# Fitting a minibinder to a putative Entamoeba kinase

The site on this putative serine/threonine kinase from Entamoeba posed a mixed chemical problem: aliphatic and aromatic side chains, mostly on helices, lay alongside acidic and basic ones. A binder had to match that shape while paying for any polar group it took out of water.

Target sequence: MMMTNMTFTKGIETPKYMAPEVLNRQHYKMRSDIYSFSITMLQIITWQDPFPKTLYPHPWDIADTITTGKRTNIIKEVQEDIKEIIEKSWQQELNKRLITINEIVRMLERIENT

Starting minibinder, 81 residues: QRPSLYEKALRIAEKIIEKNPGMSASEIARDIIDSFKDFRKENPGFSDVDLLRVAAITFTAAKHGRGSKSEALKFARKLAQ

The two are predicted to dock like this:
Amino acid sequence: MMMTNMTFTKGIETPKYMAPEVLNRQHYKMRSDIYSFSITMLQIITWQDPFPKTLYPHPWDIADTITTGKRTNIIKEVQEDIKEIIEKSWQQELNKRLITINEIVRMLERIENT
Amino acid sequence: QRPSLYEKALRIAEKIIEKNPGMSASEIARDIIDSFKDFRKENPGFSDVDLLRVAAITFTAAKHGRGSKSEALKFARKLAQ
């Protein structure tokens, strides 16, 4: 009772009253977050801007590339086992972008130990 | 193996959380890159894999606040094994 009231009186709705698309937003959000992290991983490995102004003069050039399922060419410079992690993290279709941060860490630990 | 790796990641995450606990994933991603300029200077012996592990822990901790500390502890326990 107290826990329920404290949680929902701060603008968080009870799940049974939330529309399906609102509930799915949490799952959607997790997969969107993984995409954001994929770009971070790429920048750490290559220390390059994946969208340099010489190739992407305007923000919509970047957006057009991403939304059509294309990806930056600098991924080709990444070693295969790390490249696999990044590519799983930025799959265009959400149904295919199933990797989690915990899985990423486990895959990285395997690379270190081999 | 690397118990200090998780401690260092948590410190970066705490600074990001203190800035704005409601940061979006894209904002956290950018702040991690900005923080890594100093982190690399302070930890020159870290491999690319180590840097990615620090980044993953930092992202998790910054994104989930209290849950992020629990995630970091899970990663630390796995390394201690």
């Amino acid at each position: 009772m107290m826990m329920t009231n404290m949680t929902f009186t701060k603008g968080i709705e009870t799940p049974k009253y939330m529309a399906p698309e609102v509930l799915n937003r949490q799952h959607y959000k997790m997969r969107s977050d993984i995409y954001s992290f994929s770009i971070t991983m790429l920048q750490i490995i290559t220390w390059q801007d994946p969208f340099p102004k010489t190739l992407y003069p305007h923000p919509w050039d970047i957006a057009d590339t991403i939304t059509t399922g294309k990806r930056t060419n600098i991924i080709k410079e990444v070693q295969e086992d790390i490249k696999e992690i990044i590519e799983k993290s930025w799959q265009q279709e959400l149904n295919k972008r199933l990797i989690t941060i915990n899985e990423i860490v486990r895959m990285l630990e395997r690379i270190e130990n081999t | 193996q690397r118990p200090s790796l998780y401690e260092k990641a948590l410190r970066i995450a705490e600074k990001i959380i203190e800035k704005n606990p409601g940061m979006s994933a894209s904002e956290i991603a950018r702040d991690i890159i900005d923080s890594f300029k100093d982190f690399r200077k302070e930890n020159p012996g870290f491999s690319d894999v180590d840097l990615l592990r620090v980044a993953a822990i930092t992202f998790t901790a910054a994104k989930h606040g209290r849950g992020s500390k629990s995630e970091a502890l899970k990663f630390a326990r796995k390394l201690a094994q």

All structures and outcomes here were computed from models of the interface, and none was measured. Each candidate was built on the running best, initially the starting design, and compared with it. Substitutions were always in the binder.

## 1. Positions 37, 51 and 52

Glutamate in place of Lys37, asparagine in place of Leu51 and arginine in place of Leu52 were predicted to diminish binding greatly. On binder helix 3, Leu52 had nestled among the target's Met41, Ile44, Ile45, Ile82 and Leu108. Leu51 had also met target Ile44, and Lys37 target Trp47. No reliable pose emerged, plausibly because a charge was costly in that greasy pocket.

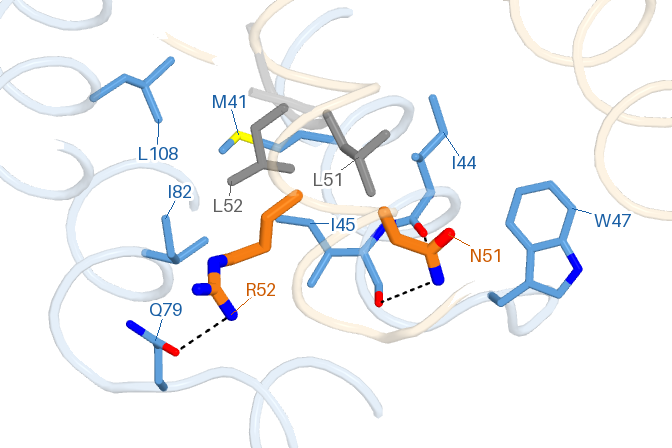
Leu52 to arginine and Leu51 to asparagine near target Met41, Ile44 and Ile45, with old side chains gray, new ones orange and target residues blue. These views use one predicted model apiece and draw its polar contacts as dashes; the text counts only contacts that most of the models share.

## 2. Positions 25, 49, 51 and 71

Valine in place of Ala25, alanine in place of Val49, proline in place of Leu51 and asparagine in place of Glu71 had a strongly negative predicted effect. The first three positions had touched target Asp33, Leu108 and Ile44, respectively. The candidate could not be placed with confidence. Proline, lacking a backbone NH, may have disrupted helix 3.

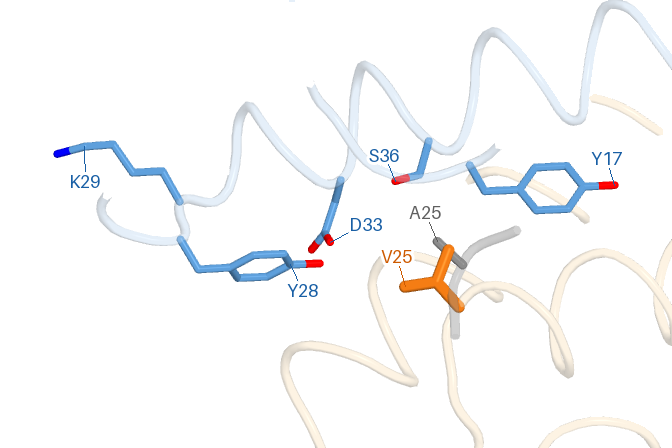
Ala25 to valine near target Lys29, Asp33 and Ser36.

## 3. Positions 2, 40, 48 and 75

With glutamate in place of both Arg2 and Asp48, leucine in place of Arg40 and tyrosine in place of Phe75, predicted affinity fell. Position 2 lost its salt bridge to target Glu112, while positions 40 and 48 kept their partners. The pose shifted, and binder helix 2 lost contacts at Ala25, Ile32 and Phe36. Gains such as a hydrogen bond from Tyr75 to target Asn102 apparently did not compensate.

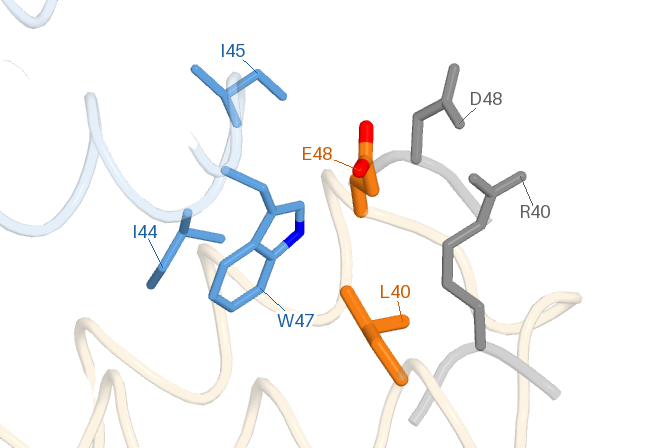
Asp48 to glutamate and Arg40 to leucine beside target Ile44, Ile45 and Trp47.

## 4. Positions 2, 52 and 53

Glutamate in place of Arg2, lysine in place of Leu52 and glutamine in place of Arg53 were predicted to be very harmful. Both arginines had paired with target Glu112, and no dependable pose remained. Burying lysine's charge in the leucine's pocket was a likely problem, though the missing salt bridges could have contributed.

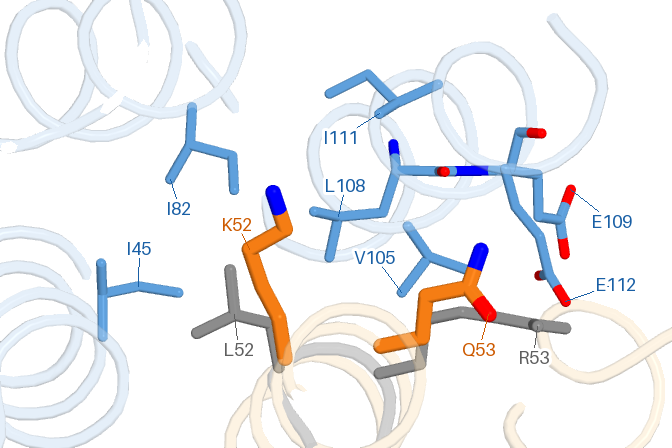
Leu52 to lysine and Arg53 to glutamine, laid onto the earlier pose, near target Ile82, Leu108 and Glu112.

## 5. Positions 26, 50, 52 and 71

Arginine in place of both Ser26 and Glu71, proline in place of Asp50 and phenylalanine in place of Leu52 gave a candidate far inferior by the score. Phe52 reached most of the pocket but lost target Ile44, as did binder Phe36 in the shifted pose. Arg26 found target Glu13 and Thr14, and Pro50 met target Glu112. The ring may have been too bulky, or proline may have disturbed the helix.

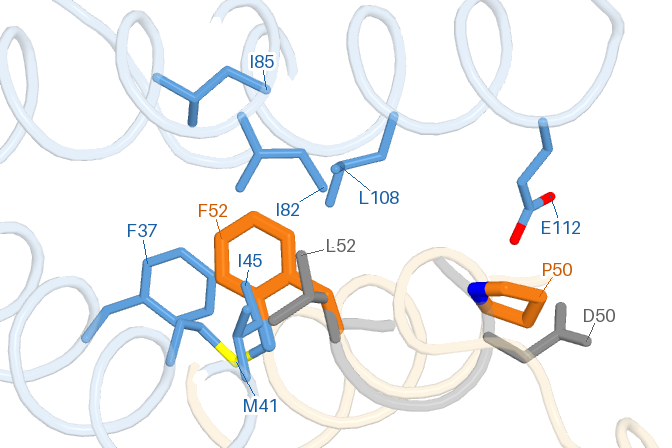
Leu52 to phenylalanine and Asp50 to proline with target Met41, Ile82, Leu108 and Glu112.

## 6. Positions 50, 52, 53 and 78

Lysine in place of Asp50, glutamate in place of Leu52, histidine in place of Arg53 and aspartate in place of Lys78 made predicted affinity fall steeply. Asp50 had sat near the like-charged target Glu112, so lysine looked sensible there, but the complex could not be modelled reliably. Taken with candidates 1 and 4, this suggested that the pocket around position 52 disfavored either charge.

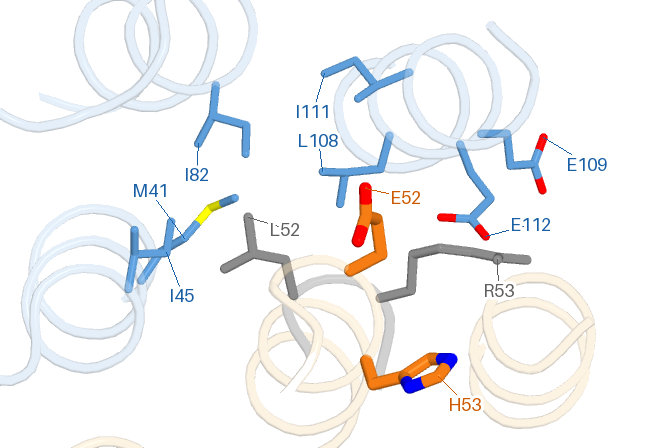
Leu52 to glutamate and Arg53 to histidine near target Met41, Leu108 and Glu112.

## 7. Positions 29, 53 and 75

Glycine in place of Ala29, isoleucine in place of Arg53 and tyrosine in place of Phe75 were predicted to boost binding, and all were carried into the running best. Ile53 gave up the salt bridge to target Glu112 but stayed against target Leu108, a natural partner for an aliphatic side chain. That glutamate now met binder Val49 and hydrogen-bonded to binder Ser47. Tyr75 gained target Thr9, whereas Gly29 lost alanine's contact with target Ser36 and only grazed target Thr40. No single substitution could be credited.

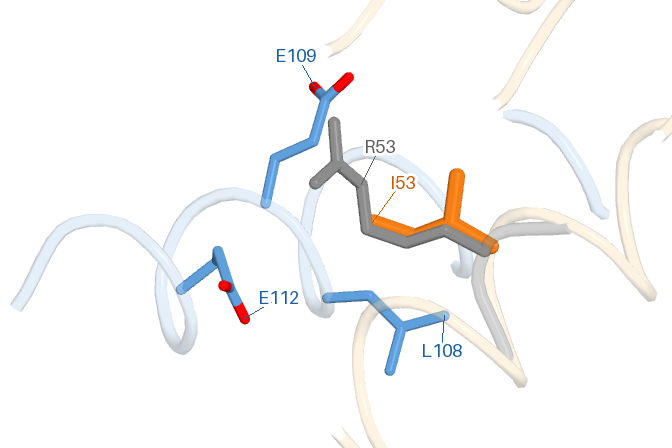
Arg53 to isoleucine beside target Leu108, Glu109 and Glu112.

## 8. Positions 51, 56, 66 and 75

The predicted effect of valine in place of Leu51, tyrosine in place of Ala56, glutamine in place of Arg66 and aspartate in place of Tyr75 was strongly negative. Tyr56 kept alanine's contact with target Phe37 and added target Ile101 and Val105. However, binder Ala55 lost that phenylalanine, Leu52 lost target Ile44, and position 75 lost target Thr9. The large ring may have propped its neighbors away from the surface.

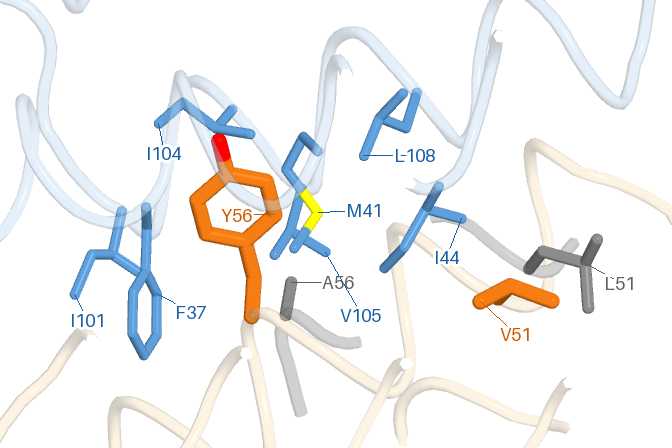
Ala56 to tyrosine and Leu51 to valine with target Phe37, Ile44, Ile101 and Val105.

## 9. Positions 36, 47 and 60

Aspartate in place of Phe36, tyrosine in place of Ser47 and alanine in place of Thr60 were predicted to diminish binding sharply, and no trustworthy pose resulted. Phe36 had covered target Ile44 and Trp47, a nonpolar patch probably ill suited to a short carboxylate. The serine that had hydrogen-bonded to target Glu112 was also gone.

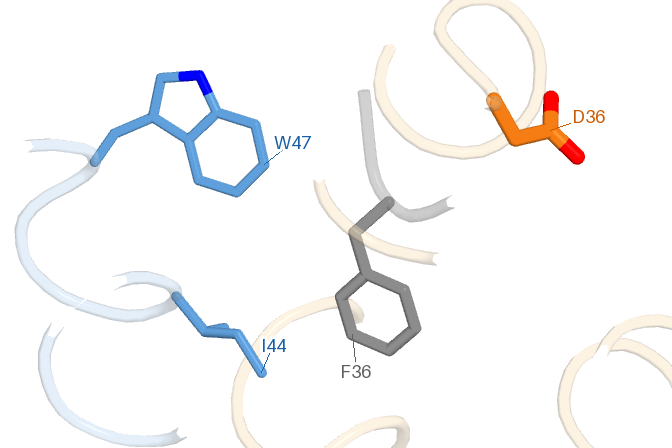
Phe36 to aspartate, laid onto the earlier pose, beside target Ile44 and Trp47.

## 10. Positions 33, 36, 58 and 78

Valine in place of both Ile33 and Thr58, methionine in place of Phe36 and glutamate in place of Lys78 were predicted to be essentially harmless, leaving the running best unchanged. Met36 retained target Ile44 and Trp47, suggesting that a flexible nonpolar chain could stand in for the ring. The shorter Val33 kept target Gln43 but lost target Thr40 and Ile44, while binder Leu51 regained the latter.

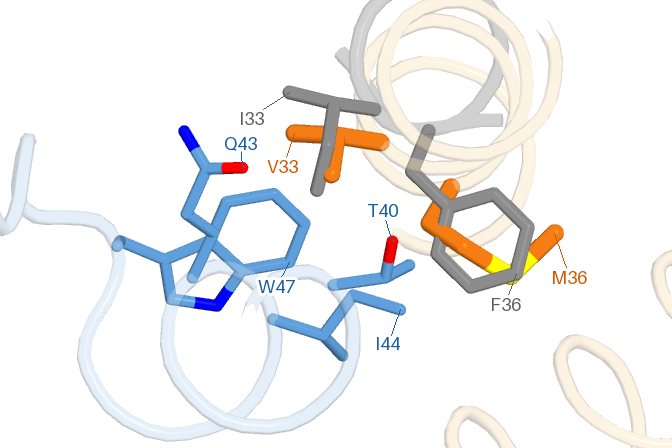
Ile33 to valine and Phe36 to methionine near target Thr40, Gln43, Ile44 and Trp47.

## 11. Positions 27, 36, 53 and 66

A candidate with glutamine in place of Glu27, tyrosine in place of Phe36, methionine in place of Ile53 and lysine in place of Arg66 was inferior by the score. Tyr36 kept the same partners, and Met53 reached target Val105 as well as Leu108, so these contacts did not explain the decline. It may have reflected losses elsewhere: binder Ala25 left target Asp33, and binder Ser47 and Val49 left target Glu112.

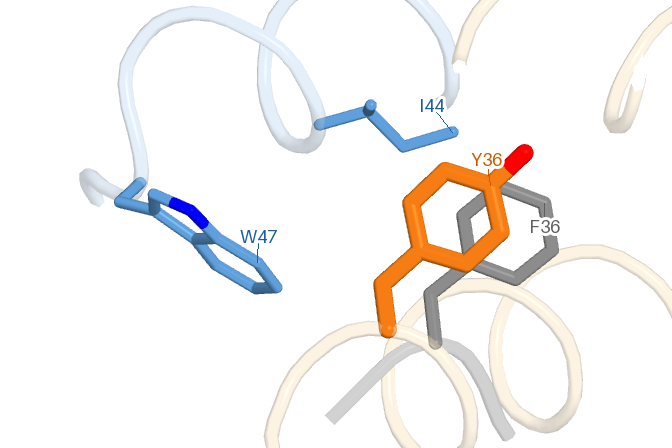
Phe36 to tyrosine beside target Ile44 and Trp47.

## 12. Positions 36, 50 and 56

With leucine in place of Phe36, asparagine in place of Asp50 and lysine in place of Ala56, predicted affinity fell heavily and the pose became uncertain. Leucine preserved nonpolar character, and asparagine removed a charge near target Glu112. That left Lys56 as the likeliest cause, a long charged chain where a methyl had rested on target Phe37.

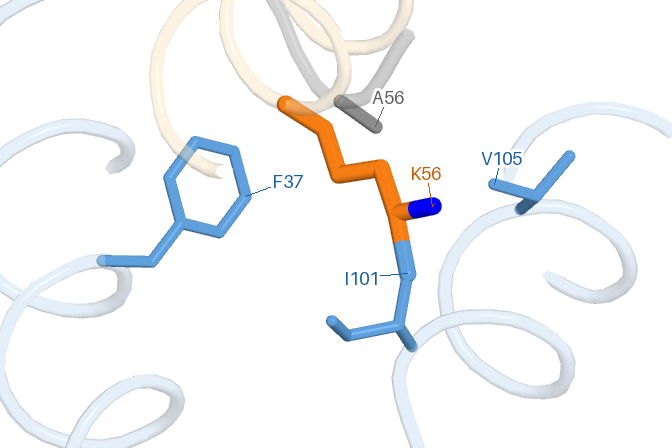
Ala56 to lysine near target Phe37, Ile101 and Val105.

## 13. Positions 2, 48, 53 and 59

Tryptophan in place of Arg2, asparagine in place of Asp48, threonine in place of Ile53 and proline in place of Phe59 were predicted to be severely harmful. Phe59 had spanned target Asp33, Phe37 and Ile101, whereas proline merely brushed target Met6 in a shifted pose. Thr53 scarcely reached target Leu108. The lost packing, perhaps with helix distortion, seemed to outweigh Asn48's new hydrogen bond to the backbone of target Ile45.

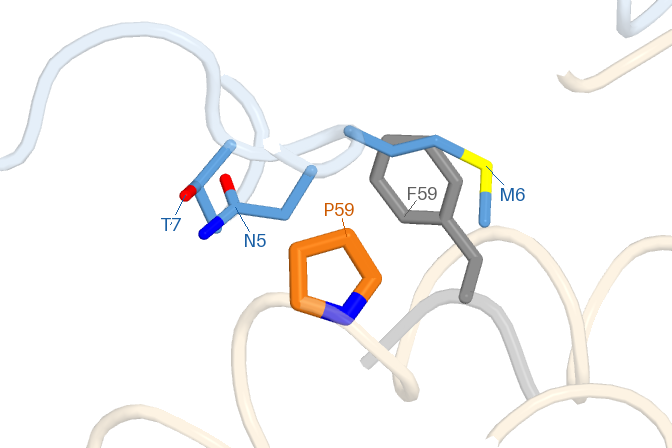
Phe59 to proline, with the old binder laid onto the new pose, near target Asn5, Met6 and Thr7.

## 14. Positions 1, 49, 79 and 80

Histidine in place of Gln1, alanine in place of both Val49 and Leu79, and methionine in place of Ala80 were together predicted to be helpful, and this candidate became the running best. Val49 had touched target Leu108, Ile111 and Glu112, of which alanine kept only Ile111. Position 79 lost target Ile101 and Asn102, His1 and Met80 made no consistent contact, and binder Ile33 traded target Ile44 for Trp47. The contacts did not readily explain the gain. The result did suggest that Ala49 had not been the main trouble in candidate 2.

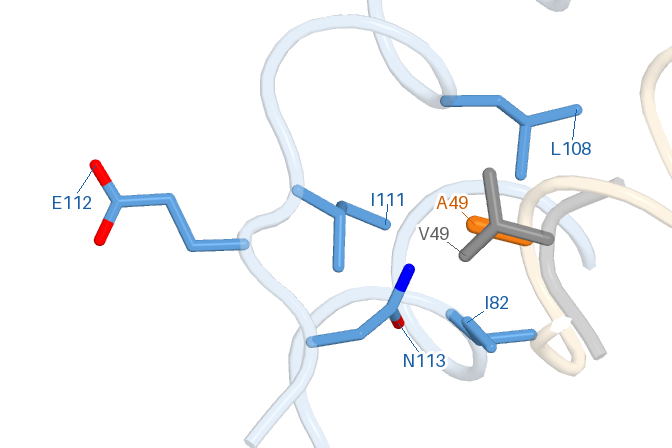
Val49 to alanine beside target Leu108, Ile111 and Glu112.

## 15. Positions 25, 56 and 60

Methionine in place of Ala25, asparagine in place of Ala56 and isoleucine in place of Thr60 had a large negative predicted effect. Met25 stayed on target Asp33, Asn56 added target Val105, and Ile60 settled against target Ile101. Meanwhile, binder Leu52 lost target Ile82 and binder Phe59 lost target Asp33. As with tyrosine and lysine, position 56 may have lacked room for the larger side chain.

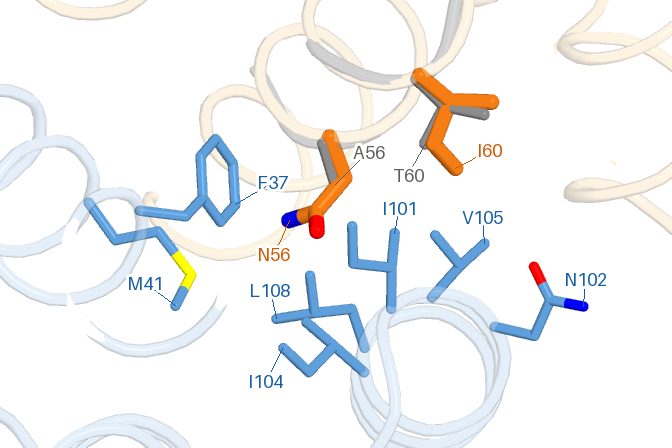
Ala56 to asparagine and Thr60 to isoleucine, with the old binder laid onto the new pose, near target Phe37, Ile101 and Val105.

## 16. Positions 26, 51, 53 and 55

Glycine in place of Ser26, histidine in place of Leu51, lysine in place of Ile53 and isoleucine in place of Ala55 left the candidate far inferior by the score, without a credible pose. Ala55 had lain against target Phe37, where a branched side chain might have clashed. Ile53 had touched target Leu108 and Glu109, but charge alone there seemed a weaker explanation, since the starting design had accommodated arginine.

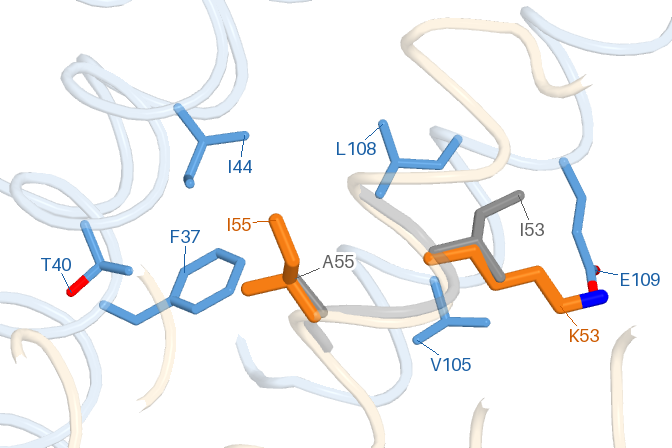
Ile53 to lysine and Ala55 to isoleucine with target Phe37, Leu108 and Glu109.

## 17. Positions 32, 37 and 40

Leucine in place of both Ile32 and Lys37, with lysine in place of Arg40, was predicted to diminish binding. Leu32 made fuller contact with target Thr40, and Leu37 retained target Trp47. Arg40 had lain against that tryptophan while hydrogen-bonding to the backbone of target Ile44. Lysine lost the bond and only skimmed the ring, suggesting that arginine's flat guanidinium offered more than charge.

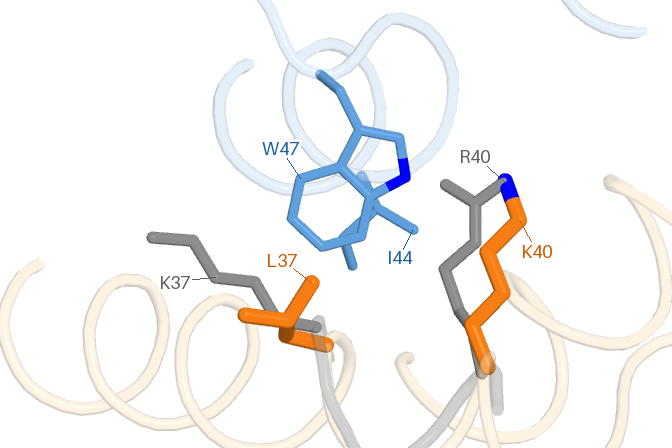
Arg40 to lysine and Lys37 to leucine beside target Ile44 and Trp47.

## What this target wanted

Candidate 14 was the best overall, superior to the start by the score and with a confidently predicted interface. It carried His1, Gly29, Ala49, Ile53, Tyr75, Ala79 and Met80.

Final sequence: HRPSLYEKALRIAEKIIEKNPGMSASEIGRDIIDSFKDFRKENPGFSDADLLIVAAITFTAAKHGRGSKSEALKYARKAMQ

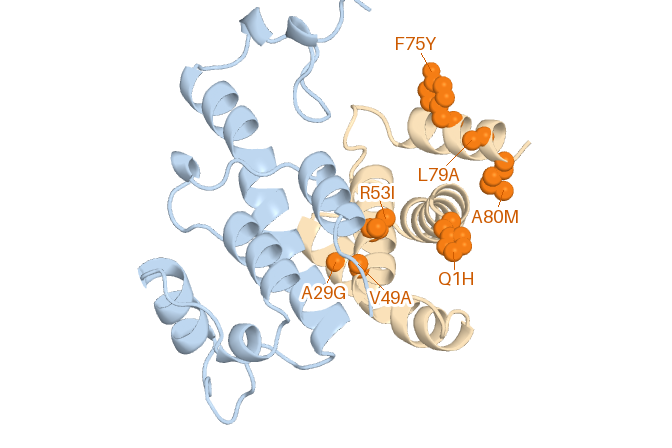
The whole final complex, with the target pale blue, the binder pale orange and side chains that differ from the start as orange spheres.

Because substitutions came in groups, the preferences at single positions remained inferences. On binder helix 3, the predictions favored Leu52 in the target's nonpolar pocket, Ile53 against target Leu108, and small alanines at 55 and 56 beside Phe59, those three all meeting target Phe37. Alanine sufficed at 49, and Lys63, never varied, kept a salt bridge to target Asp33.

On binder helix 2, they favored an aliphatic residue at 33, phenylalanine or methionine at 36, and arginine at 40, gathered around target Ile44 and Trp47. They disfavored charge or an aromatic ring at 52, larger side chains at 55 and 56, a carboxylate at 36, and proline in helix 3.